Nanobody variants against HxsD

The target was the His-Xaa-Ser system protein HxsD from Flavobacteriaceae.

Target sequence: MDKNLALFTQINSLSYWLLQESNFKSSVSLDATDDSFFISIKDGLESIYKHHIEDFSKKDQRFLRIELSSIVSHLLQIKRSVQKHKQAS

Starting nanobody, numbered sequentially rather than by an antibody scheme: EVQLVESGGGLVQPGGSLRLSCAASRFNLSDGDNYWVRQAPGKGLEWVSEITKEHGSTKYPDSVKGRFTISRDNAKNTLYLQMNSLRPEDTAVYYCAAIPIEEDDDGEPLIVLYRGQGTLVTVSS

All structures and binding outcomes described here were computed, not measured.

The first design introduced E50W into CDR2 of the starting nanobody, which served as the initial reference but could not be placed reliably on the target. Recognition was predicted to deteriorate with this edit. The variant could not be placed either, leaving open whether the lost charge or the added bulk mattered.

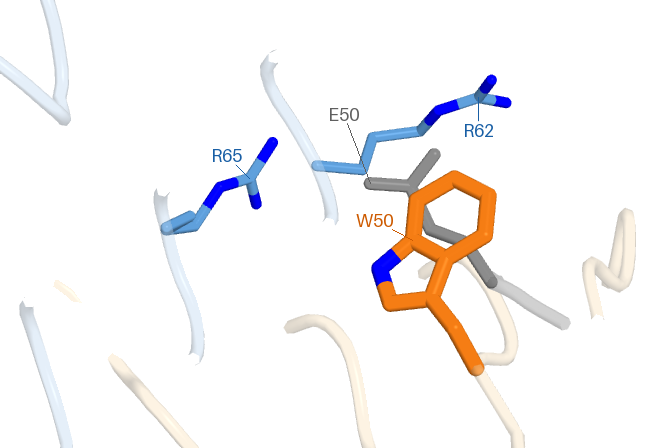
E50W with target Arg62 and Arg65, showing the old side chain in gray, the new one in orange and target residues in blue. Throughout, dashed lines are the polar contacts of just the one model drawn; the text counts only contacts that most of the models share.

L113A shortened a CDR3 leucine whose contacts were likewise undefined. When it was introduced, predicted binding weakened. No dependable pose emerged, although alanine may have offered too little hydrophobic surface.

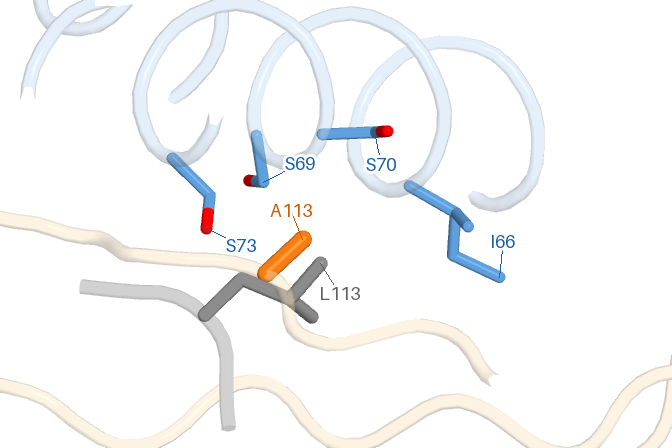
L113A with target Ile66, Ser69, Ser70 and Ser73.

Y35F removed the hydroxyl from a CDR1 tyrosine with no assigned partners. The variant was modelled as the weaker binder. Its placement remained uncertain, but because the ring was retained, the loss suggested a polar role for the hydroxyl.

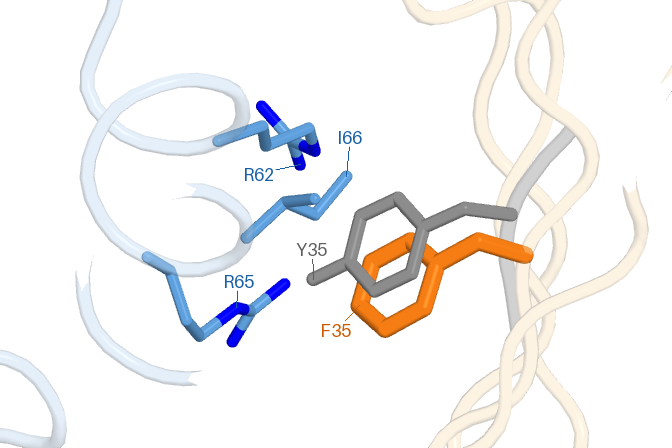
Y35F with target Arg62, Arg65 and Ile66.

E50D+P109L shortened the CDR2 glutamate and replaced a CDR3 proline, neither with defined contacts. The prediction was a probable loss in affinity. No reliable complex was obtained, and the two effects could not be separated.

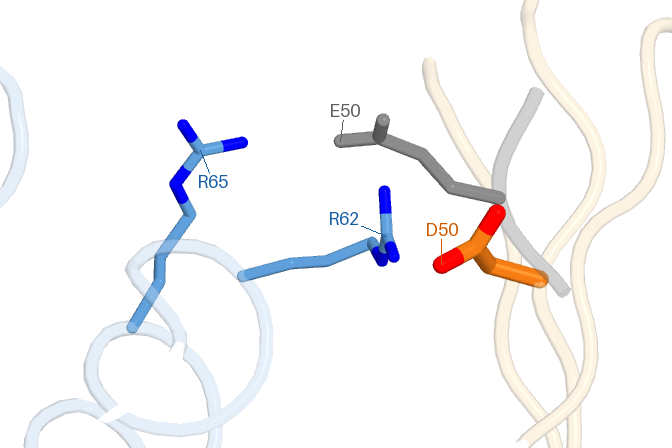
E50D with target Arg62 and Arg65.

D33T+I99V removed a CDR1 charge and trimmed a CDR3 side chain, again with no known partners. The design underperformed the reference in predicted binding. It too lacked a settled pose, so contacts offered no explanation.

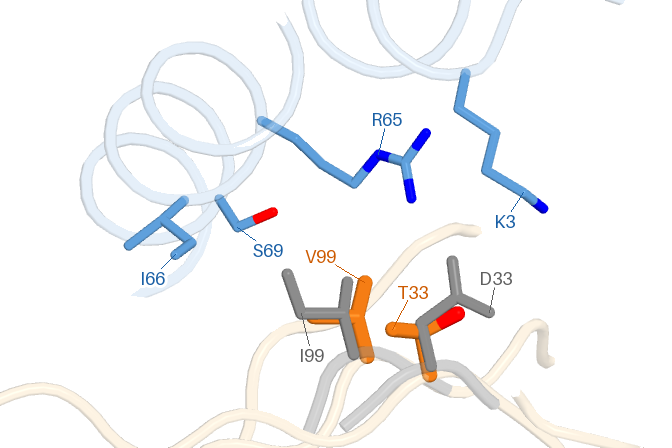
D33T+I99V with target Lys3, Arg65, Ile66 and Ser69.

E50D was then made alone in the still unplaced reference. Recognition was expected to deteriorate. The binding geometry stayed unresolved, but since aspartate kept the charge, the longer reach of glutamate appeared to matter.

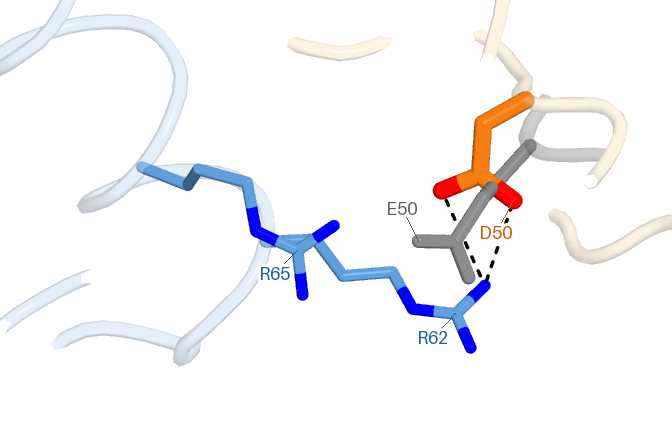
E50D with target Arg62 and Arg65.

P109E replaced the CDR3 proline, whose contacts were unknown, with glutamate. With this edit, predicted binding improved, and the design became the reference. The complex was now well defined, with a backbone hydrogen bond between binder Glu109 and target Gln10. Glu109 formed no salt bridge, so relief of proline's backbone constraint was a plausible cause. Leucine would also have relieved it, but had been tested only alongside the unfavorable E50D.

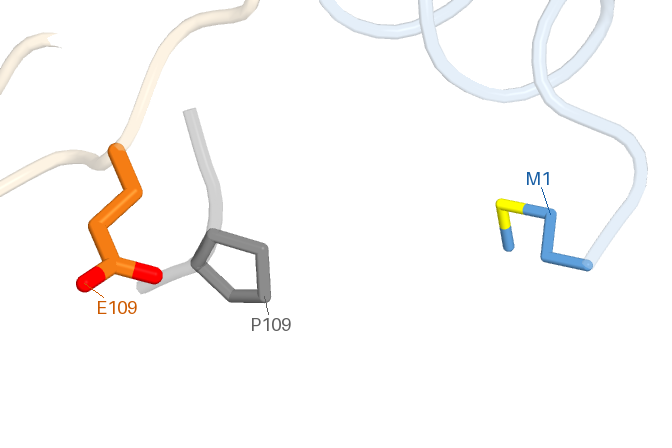
P109E with target Met1.

I99L+D106N altered two CDR3 residues: Ile99 lay against target Arg65, Ile66 and Ser69, and Asp106 formed a salt bridge with target Lys79. This variant was computed to be the weaker binder. Leu99 no longer reached Ile66, and Asn106 had no stable partner. Salt bridges from binder Glu102 and Asp104 to target Arg80 and Lys79, respectively, also disappeared, as did contact between binder Leu110 and target Leu14. The spread of these losses suggested a shifted loop, which either edit could have caused.

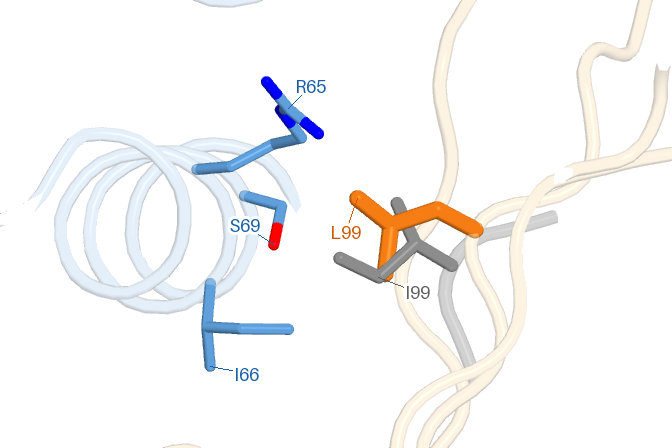
I99L with target Arg65, Ile66 and Ser69.

E50W+D104R replaced two acidic binder residues. Glu50 rested against target Arg62 and formed salt bridges with it and Arg65, while Asp104 paired with target Lys79. The prediction pointed to a large loss in affinity. The nanobody could no longer be placed reliably, probably because one complementary charge was removed and another reversed beside basic target residues. The arginine pairing also offered a reason for the earlier losses at position 50.

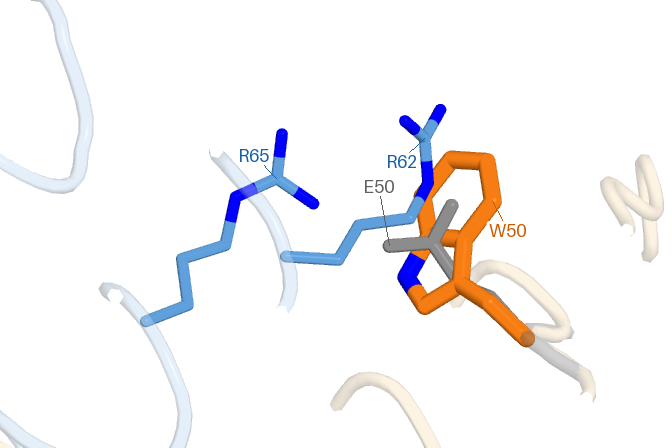
E50W, with the variant laid onto the reference pose, beside target Arg62 and Arg65.

V112I enlarged a CDR3 valine that only grazed target Ser69, Val72, Ser73 and Leu76. The design fell short of the reference in modelled binding. Its pose became uncertain, suggesting that there was little room for an extra methyl group against this helix.

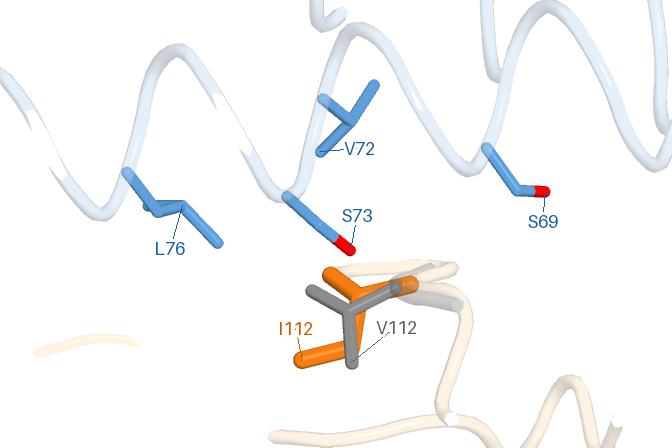
V112I with target Ser69, Val72, Ser73 and Leu76.

L110W replaced a CDR3 leucine that sat against target Gln10, Leu14 and Leu76. Recognition was predicted to improve greatly, and the design became the reference. Trp110 kept those partners and added target Val72. Elsewhere, binder Asp33 gained packing and a salt bridge with target Arg65, while binder Asp106 lost its bridge to target Lys79. The broad indole probably filled the largely hydrophobic surface between the helical segments more completely.

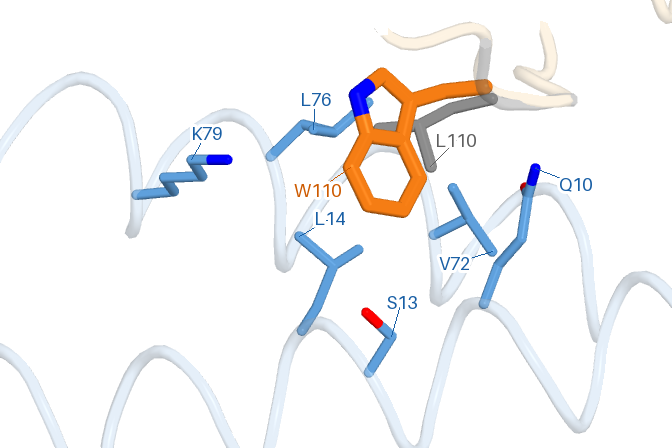
L110W with target Gln10, Ser13, Leu14, Val72, Leu76 and Lys79.

W110F put a smaller ring in place of the tryptophan contacting target Gln10, Leu14, Val72 and Leu76. On its introduction, computed binding weakened. Phe110 touched the same residues and binder Asp106 regained target Lys79, but binder Asp33 lost both interactions with target Arg65. Aromatic character alone thus seemed insufficient, and the larger indole may have seated the nanobody better.

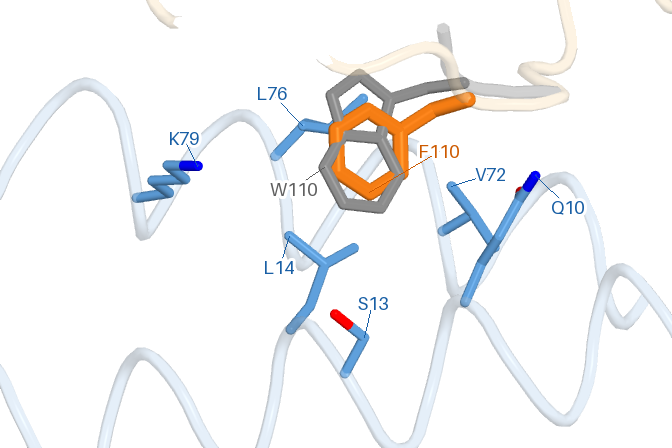
W110F with target Gln10, Ser13, Leu14, Val72, Leu76 and Lys79.

I111L changed a CDR3 isoleucine that contacted target Leu7 and Gln10 and made a backbone hydrogen bond to the latter. The variant was predicted to be a much weaker binder. Leu111 retained Leu7 and the hydrogen bond but stopped packing against Gln10, and binder Asp33 lost its packing against target Arg65. These modest changes did not fully explain so large an effect; the beta branch of isoleucine may have helped hold the backbone extended.

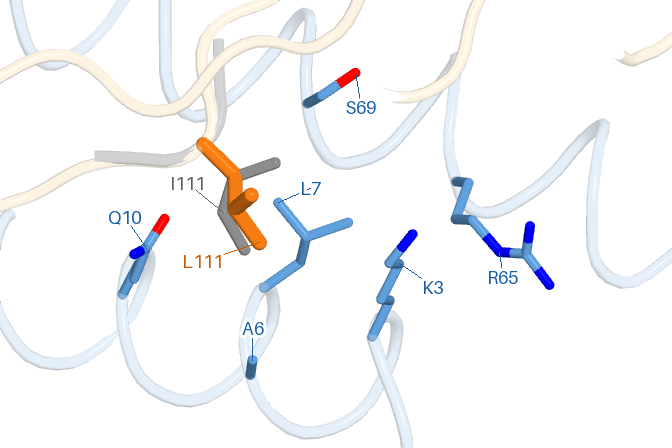
I111L with target Lys3, Ala6, Leu7, Gln10, Arg65 and Ser69.

D104W exchanged the CDR3 aspartate paired with target Lys79 for a bulky aromatic residue. A loss in affinity was computed to be likely. Trp104 lay against target Leu76 and Arg80, and binder Asp105 and Asp106 gained salt bridges to target Arg80 and Lys79, respectively. These additions apparently did not offset the loss of the original bridge and of packing between binder Asp33 and target Arg65.

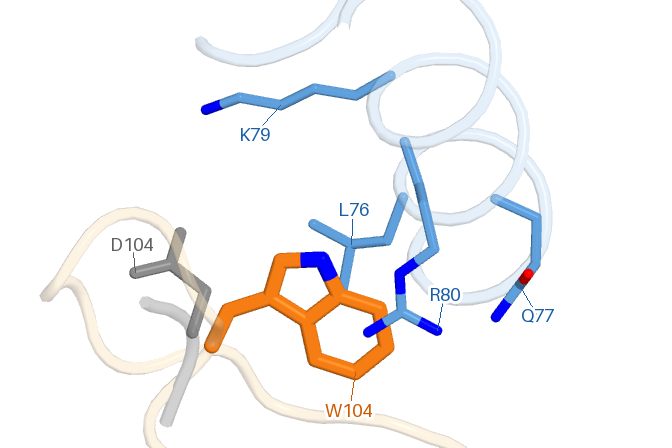
D104W with target Leu76, Gln77, Lys79 and Arg80.

Y35Q+W110T replaced two binder aromatics with smaller polar residues. Tyr35 lay against target Arg62 and Ile66, and Trp110 against target Gln10, Leu14, Val72 and Leu76. The design fell far below the reference in predicted binding. No reliable pose remained, consistent with lost packing in two parts of the interface, although the share of each edit was unknown.

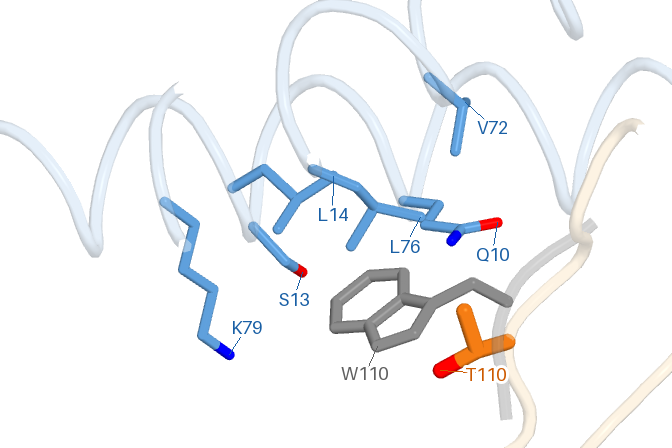
W110T with target Gln10, Ser13, Leu14, Val72, Leu76 and Lys79.

L29F+I99V enlarged a CDR1 leucine with no persistent target contact and shortened the CDR3 isoleucine lying against target Arg65, Ile66 and Ser69. Recognition was expected to improve, and both edits were retained. Phe29 also had no stable partner, Val99 only brushed Arg65 and Ser69, and binder Asp33 lost its packing against Arg65 while keeping the salt bridge. The contacts did not explain the gain. Better packing within the nanobody was possible, but neither edit was tested alone.

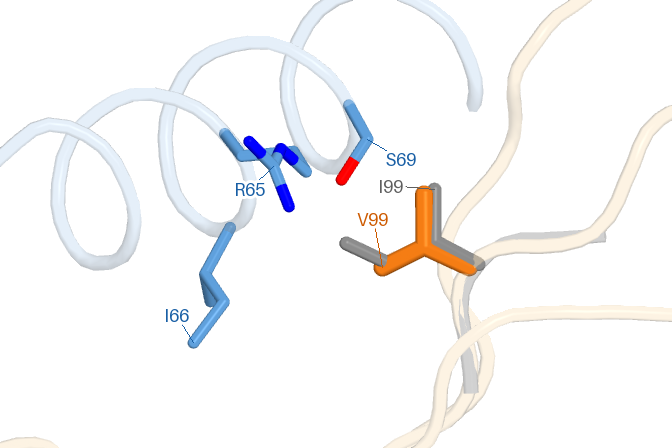
I99V with target Arg65, Ile66 and Ser69.

This design, carrying L29F+I99V+P109E+L110W, was the best overall. It had a well-defined modelled interface and was predicted to bind far better than the starting nanobody.

Final sequence: EVQLVESGGGLVQPGGSLRLSCAASRFNFSDGDNYWVRQAPGKGLEWVSEITKEHGSTKYPDSVKGRFTISRDNAKNTLYLQMNSLRPEDTAVYYCAAVPIEEDDDGEEWIVLYRGQGTLVTVSS

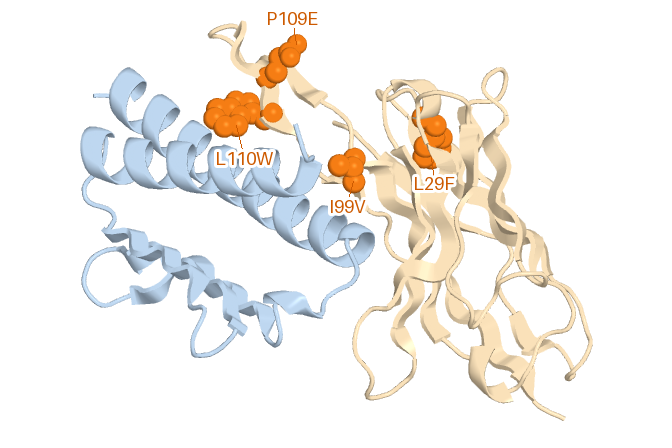
The whole final complex, with the target in pale blue, the binder in pale orange and side chains that differ from the start as orange spheres.

Overall, the predictions favored a hydrophobic CDR3 stretch laid against the target's helices and secured by backbone hydrogen bonds. On the binder, this meant tryptophan at 110 against target Gln10, Leu14, Val72 and Leu76, isoleucine at 111 against target Leu7, and leucine at 113 against target Ile66, Ser69 and Ser70. The hydrogen bonds linked binder positions 109 and 111 to target Gln10, and 113 to target Ser73, with glutamate preferred to proline at 109. Binder Phe29 and Val99 were supported only as a pair.

The predictions also favored acidic partners for the target's basic residues: binder Glu50 for Arg62 and Arg65, Asp33 for Lys3 and Arg65, and, less certainly, Asp104 near Lys79. Binder Tyr35 supplied both a ring against target Arg62 and Ile66 and a hydrogen bond to Arg65, which phenylalanine could not provide. Framework Trp47 contacted target Asp60 and Arg62, and binder Lys59 sat near the like-charged Arg62, but neither was varied. The changes to avoid in the binder were shortening Glu50, trading it or Asp104 for tryptophan, removing the Tyr35 hydroxyl, shrinking Trp110 or Leu113, and even the conservative edits I111L and V112I.